Engineer: An aspartate on the target, a nucleotidyltransferase from Amnibacterium, sits close to both a positive and a negative side chain of this nanobody.

The target sequence is: MAVAIGSPQDADLVTGSSGRPRLLRWHARTYRVTDAPTPLEDALASMTTHPLPVHGWRFQGTCTHDGETLVFDVVALGAGWRVLKTYA

The starting nanobody is: DVQLVESGGGLVQPGGSLRLSCAASGFTFSSYVMGWFRQAPGKEREFIGAIFSRDSFPYYAVSEKGRFTISRDNSKNTLYLQMNSLRPEDTAVYYCAASPRPSAISVNPRDYDYWGQGTLVTVSS

Predicted starting complex, target first:
């Protein structure tokens, strides 16, 4: 697995007028969203026996500093956003 | 009682600079996302930029990139907007706004709970 799996991590998002992610700040790095974000509940729909009360996104982000590109799963949790998982 | 008070507006010539301030009270300033919007006559309120609470990282509307700088001074409960290379089309009422969501900037005015009354900036020769 090319992705680190662990506890959700605090993140900061910028969202556009439709509520879709435009930019993620995570681990002091800035990632510009470079694909069309997918609601996380749609990405997980085939894997659950219960409706998830999910407000989250899957998207590709590209680091503005060095071009590192990852796919992120982020969720709204409490008053903030958390990165659930990343993929290379 | 939450209060946001903008100041620093006025008349300025094209090419000039202006620094706006927004004095905040009635909430924990350092925990809020703070933003700047403007409204020209007959237009909708337009997002200029905002600044995260966690690390004071600013995000700007693409159209304003390079001319405007947003900063905050948490010890003075004050948000700033430095505007350079001003043009007549920058003429508007400028508003500061606050969102209680510490980890999210939205470009949508509906996501901001608190607003100042605005300060008028006029750019004219």

How do they meet?

Analyst: Every structure and binding effect here is computed, not measured in a laboratory. With each chain numbered sequentially, that aspartate is Asp12. The binder's CDR2 covers it and the target's Val14, Leu23 and Arg25, while CDR3 pairs backbone to backbone with the target strand at Leu13 and Thr15.

Engineer: Is F52L, in CDR2, affinity-enhancing, affinity-reducing or neutral?

Analyst: Strongly affinity-reducing, by prediction. The binder's Phe52 rests against target Asp12, Leu13, Val14 and Arg25, whereas the leucine variant has no reliable placement. Leucine probably cannot cover that patch as a broad, flat ring does.

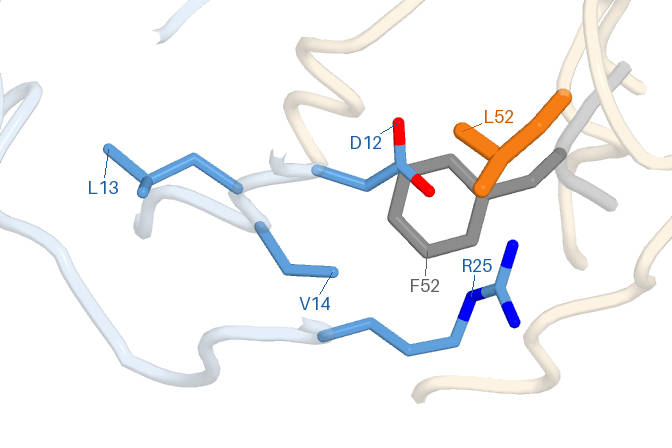
F52L is shown with the old side chain gray, the new one orange, and target Asp12, Leu13, Val14 and Arg25 blue. Each close-up shows one of several predicted models, with close polar atoms joined by dashes; some don't hold up in repeat predictions, and the text doesn't count them.

Engineer: Any binding benefit from V107E, in CDR3?

Analyst: Yes, a predicted benefit, making this the current lead. Glutamate keeps valine's backbone hydrogen bond with target Thr15 and its contact with Gly16, and adds a salt bridge to Arg22. Contact with target Ser17 passes to the binder's Asn108. Glutamate's longer reach plausibly helps.

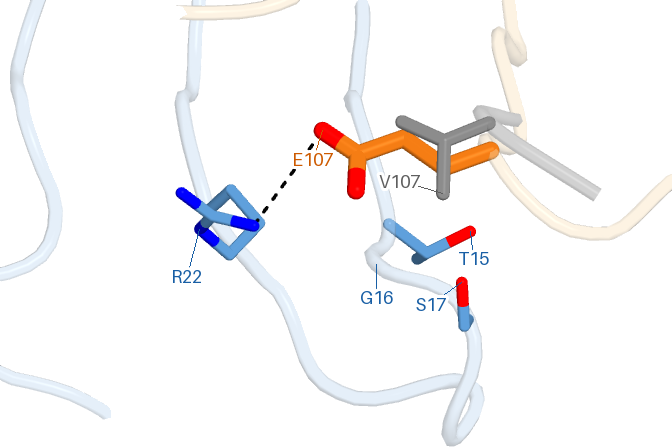
V107E is shown with target Thr15, Gly16, Ser17 and Arg22.

Engineer: Should S53P, in CDR2, go into the affinity-maturation round?

Analyst: Yes; it is predicted to boost binding, and joins V107E in the current lead. Neither serine nor proline steadily touches the target, so contacts don't explain the gain. Proline restricts the backbone and may hold CDR2 in a useful shape.

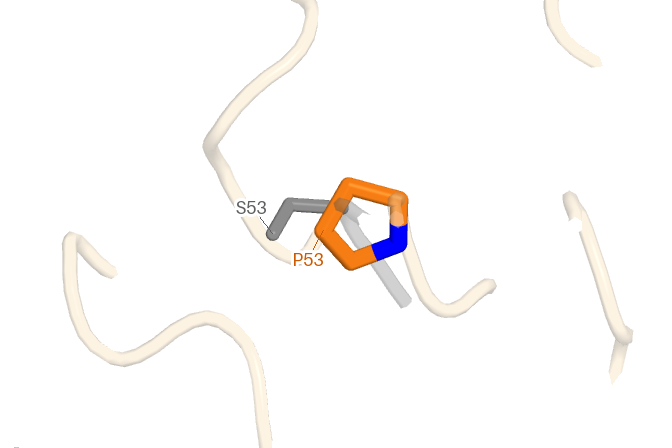
S53P is shown with no target residue close enough to draw.

Engineer: What does R54G/I105T/S106T, spanning both loops, do to affinity?

Analyst: It sharply reduces predicted affinity. In the current lead, Arg54 forms a salt bridge with target Asp12, Ile105 pairs with the target strand and lies against its Val14, and Ser106 grazes the target. The variant finds no convincing pose. Lost charge pairing or hydrophobic packing could be responsible, but this trial cannot separate the mutations.

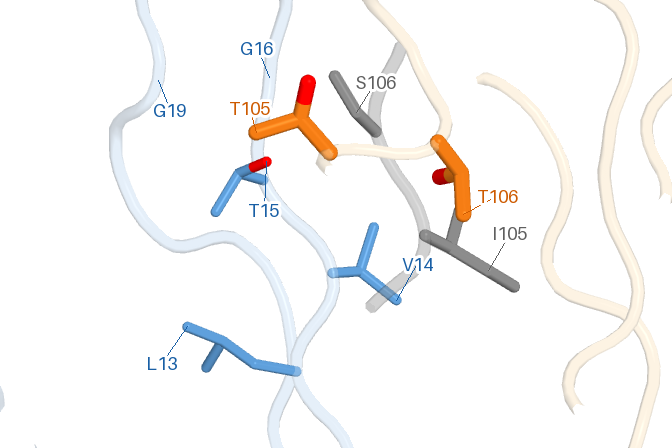
I105T/S106T is overlaid on the earlier design's pose, beside target Leu13, Val14, Thr15 and Gly16.

Engineer: How would you classify F52L now, with Pro53 and Glu107 in the binder?

Analyst: Again strongly affinity-reducing in the prediction. Phe52 lies against target Asp12, Val14 and Arg25, and with leucine the binding arrangement is uncertain. The gains elsewhere apparently cannot replace the ring.

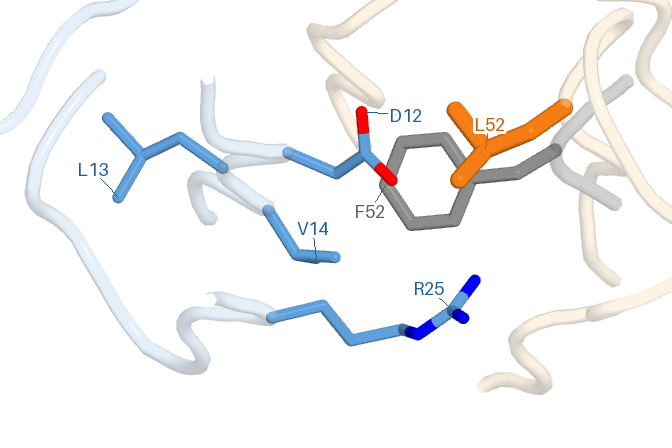
F52L is shown among target Asp12, Leu13, Val14 and Arg25.

Engineer: Does binding benefit from N108D, in CDR3?

Analyst: No, it's a predicted liability. The binder's Asn108 touches target Ser17 and hydrogen-bonds to its backbone; aspartate keeps the contact but loses the bond. A likely reason is that an amide can donate a hydrogen bond, which a carboxylate cannot.

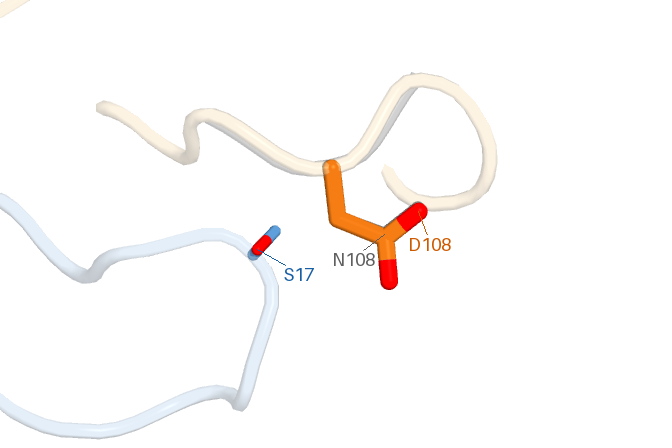
N108D is shown beside target Ser17.

Engineer: Does E107L belong in the maturation round?

Analyst: It's optional; predicted binding is about the same, and the current lead keeps glutamate. Leucine loses the salt bridge but retains the backbone bond with target Thr15 and the packing against Gly16 and Arg22. That suggests reaching Arg22 matters more than complementing its charge.

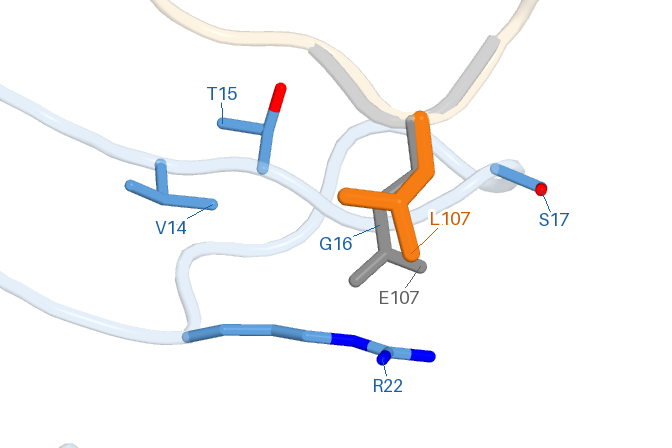
E107L is shown with target Thr15, Gly16 and Arg22.

Engineer: What happens to affinity with F52G?

Analyst: It is predicted to fall steeply. Glycine removes the whole side chain that covers target Asp12, Val14 and Arg25, probably leaving a gap, and no dependable pose emerges.

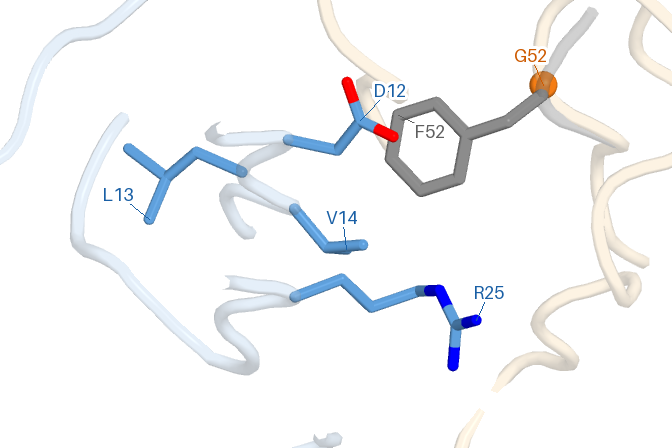
F52G is overlaid on the earlier design's pose, beside target Asp12, Leu13, Val14 and Arg25.

Engineer: Classify S106N, in CDR3: enhancing, reducing or neutral?

Analyst: Affinity-reducing, as modelled. Serine only brushes target Thr15 and Gly16, while asparagine hydrogen-bonds to both. Among other shifts, binder Phe52 trades target Arg25 for Leu13. That might be costly, but the contacts don't clearly explain the loss. Extra hydrogen bonds need not improve a design.

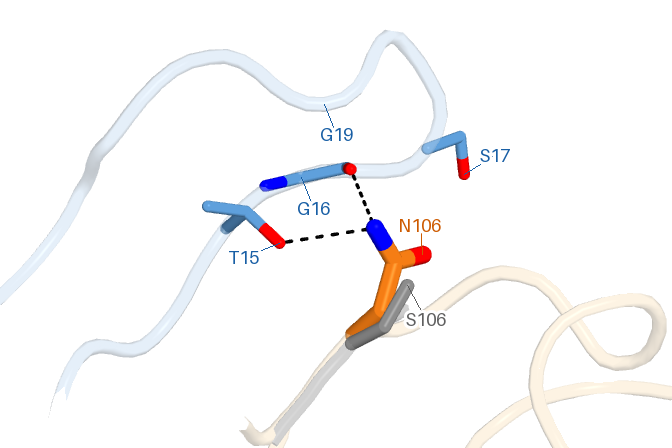
S106N is shown with target Thr15, Gly16, Ser17 and Gly19.

Engineer: Is there any benefit from P102L, in CDR3?

Analyst: None; it's a large predicted liability. Proline lightly touches target Asp12 and Ala79, and leucine only skims Ala79. So small a change doesn't account for the result. Perhaps the loop accommodates bulk poorly here.

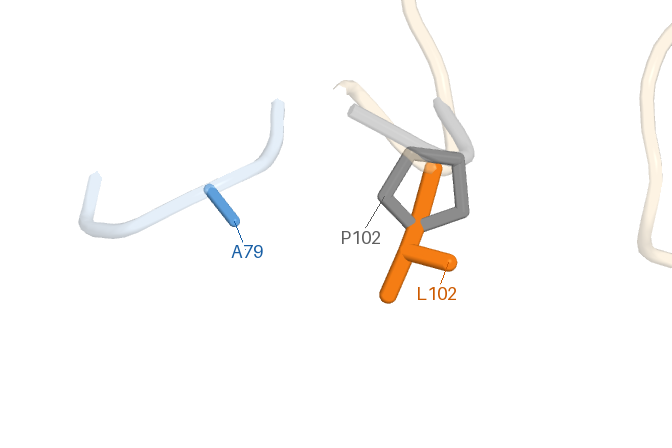
P102L is shown beside target Ala79.

Engineer: Should F52P go into the maturation round?

Analyst: No; it is expected to undermine binding severely. The ring against target Asp12, Val14 and Arg25 is gone, and the variant cannot be placed with confidence. Like leucine and glycine, proline lacks the aromatic face this patch seems to need.

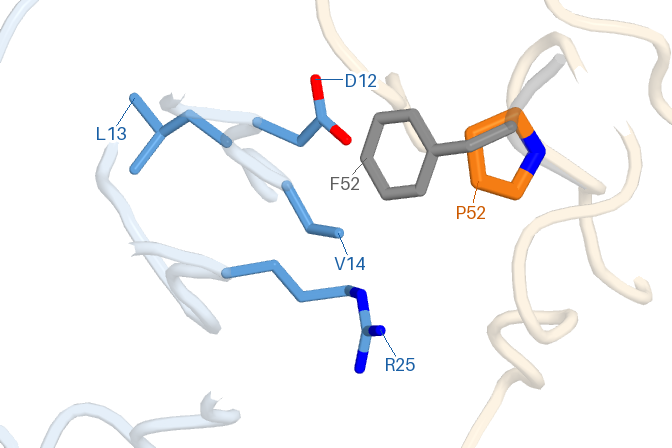
F52P is overlaid on the earlier design's pose, beside target Asp12, Leu13, Val14 and Arg25.

Engineer: What does R54K/P102G/A104T do to affinity?

Analyst: It raises predicted affinity and becomes the current lead. In CDR2, Lys54 preserves the salt bridge with target Asp12. In CDR3, Gly102 just grazes that aspartate, and Ser103 stops packing against it. The binder's Thr104 hydrogen-bonds to target Trp81, which alanine scarcely reaches. That bond may help, but no mutation can be credited alone.

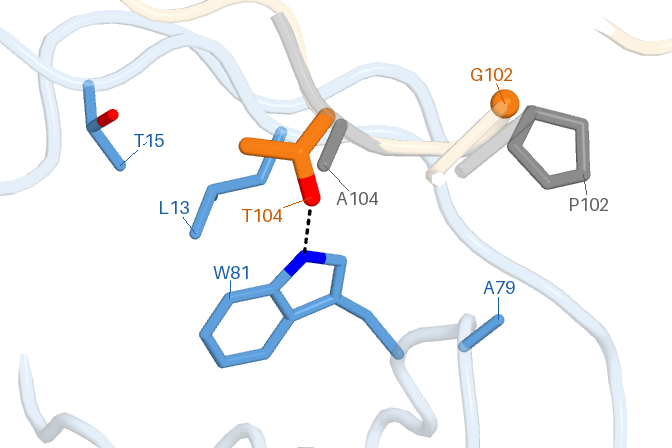
P102G/A104T is shown with target Leu13, Thr15, Ala79 and Trp81.

Engineer: Which class does K54R/T104S/N108D fall into?

Analyst: Affinity-reducing, as computed. Arginine keeps the salt bridge and adds packing against target Asp10 and Asp12, and serine still bonds to target Trp81. Aspartate loses the bond to target Ser17, and binder Phe52 leaves target Arg25. N108D is the likeliest cause, being unfavorable alone, though the others may contribute.

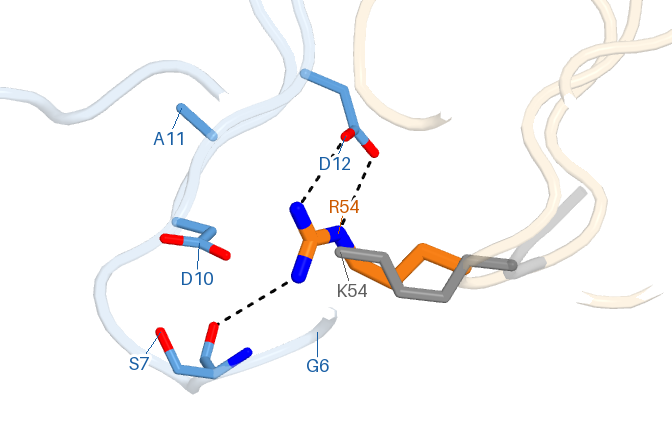
K54R is shown with target Asp10, Ala11 and Asp12.

Engineer: Any binding benefit from Y59F, in CDR2?

Analyst: No predicted benefit and no harm, so tyrosine stays. Either ring sits against target Val14 and Leu23, suggesting this hydrophobic patch has little use for the hydroxyl.

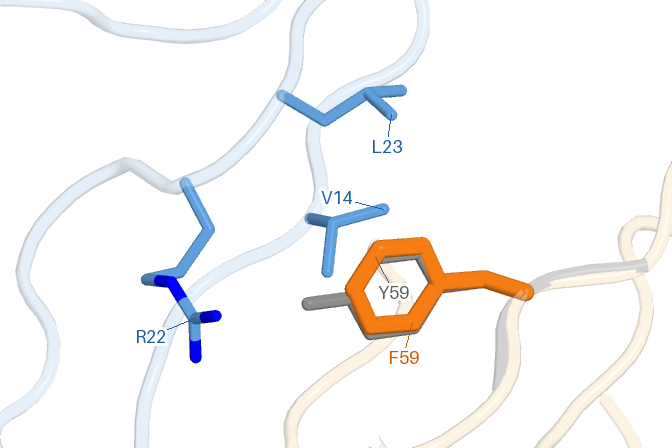
Y59F is shown with target Val14, Arg22 and Leu23.

Engineer: Should the maturation round include D55G, in CDR2?

Analyst: Optional; modelled binding seems unaffected, and aspartate stays. The binder's Asp55 forms a salt bridge with target Arg25 but sits near the target's negative Asp12. Glycine gives up both attraction and repulsion, which may roughly cancel.

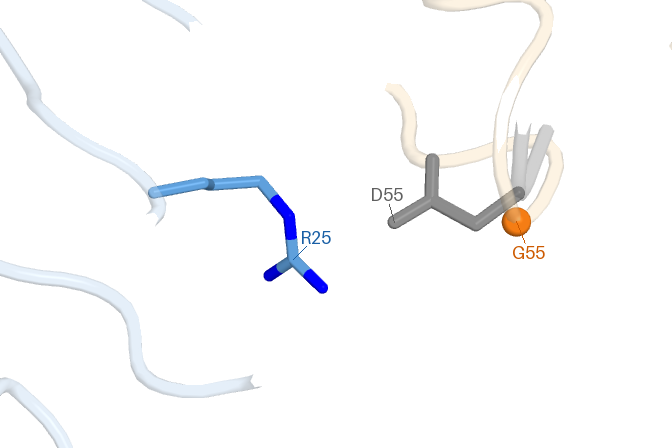
D55G is shown beside target Arg25.

Engineer: How does S103I, in CDR3, affect affinity?

Analyst: It greatly reduces computed affinity. Serine hydrogen-bonds to target Asp12 and pairs with the backbone of Leu13. Isoleucine loses both and lies against target Ala79 and Gly80 instead. Its branched bulk probably pushes this part of the loop off the strand.

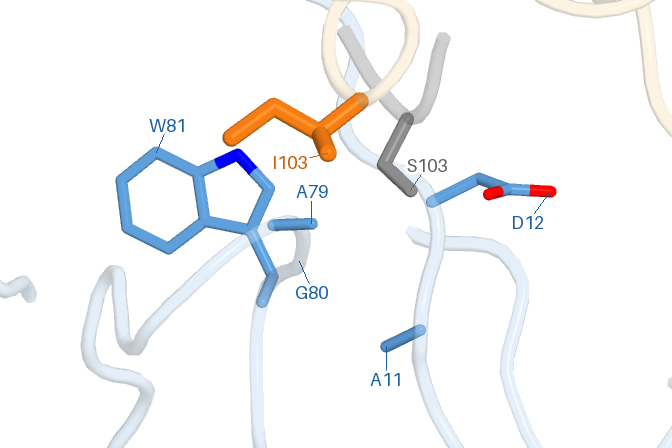
S103I is shown with target Asp12, Ala79, Gly80 and Trp81.

Engineer: Is I105Q enhancing, reducing or neutral?

Analyst: Strongly affinity-reducing, by prediction. Isoleucine covers target Val14 while its backbone bonds with Leu13 and Thr15; glutamine yields no trustworthy pose. A polar side chain probably suits that hydrophobic spot poorly, consistent with the trial containing I105T.

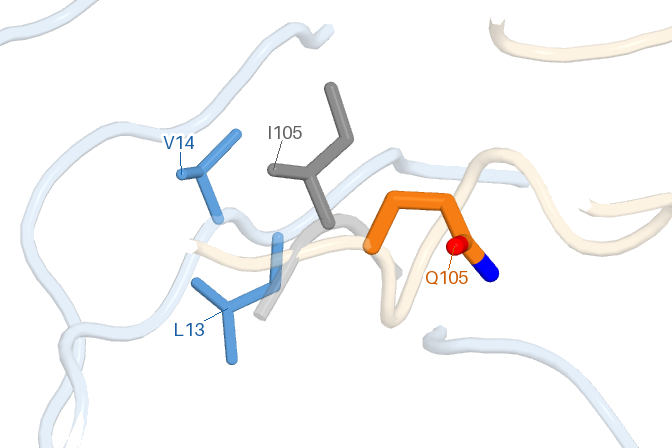
I105Q is shown with target Leu13 and Val14.

Engineer: Which design ranks highest overall?

Analyst: S53P/R54K/P102G/A104T/V107E, predicted to bind far better than the start, with a confidently modelled interface. Its sequence is: DVQLVESGGGLVQPGGSLRLSCAASGFTFSSYVMGWFRQAPGKEREFIGAIFPKDSFPYYAVSEKGRFTISRDNSKNTLYLQMNSLRPEDTAVYYCAASPRGSTISENPRDYDYWGQGTLVTVSS

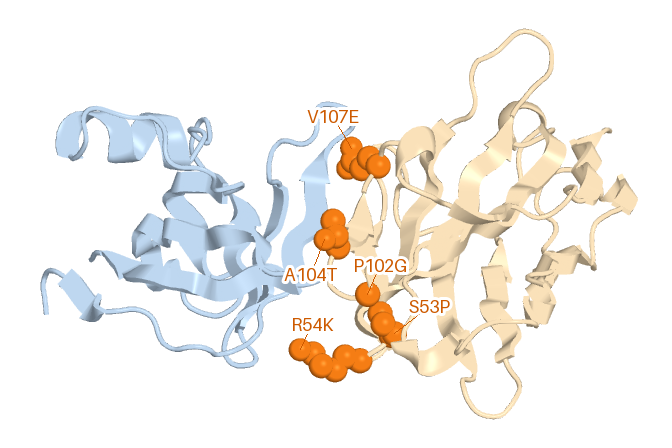
The final complex has the target pale blue, the binder pale orange, and side chains that differ from the start as orange spheres.

Engineer: What does this target want from a binder?

Analyst: The predictions favor a CDR3 whose positions 103, 105 and 107 pair with the backbone of target Leu13 and Thr15. They favor small, polar Ser103, hydrophobic Ile105, a side chain at 107 that reaches target Arg22, and a hydrogen-bond donor at 108. In CDR2 they favor aromatic Phe52 and proline at 53, with either tested ring at 59 and some freedom at 55. The top-ranked design also has a positive residue at 54, Gly102 and Thr104, though their separate contributions are unknown. The predictions argue against removing the binder's aromatic ring at 52, adding bulk at 102, 103 or 106, making 105 polar, or putting aspartate at 108.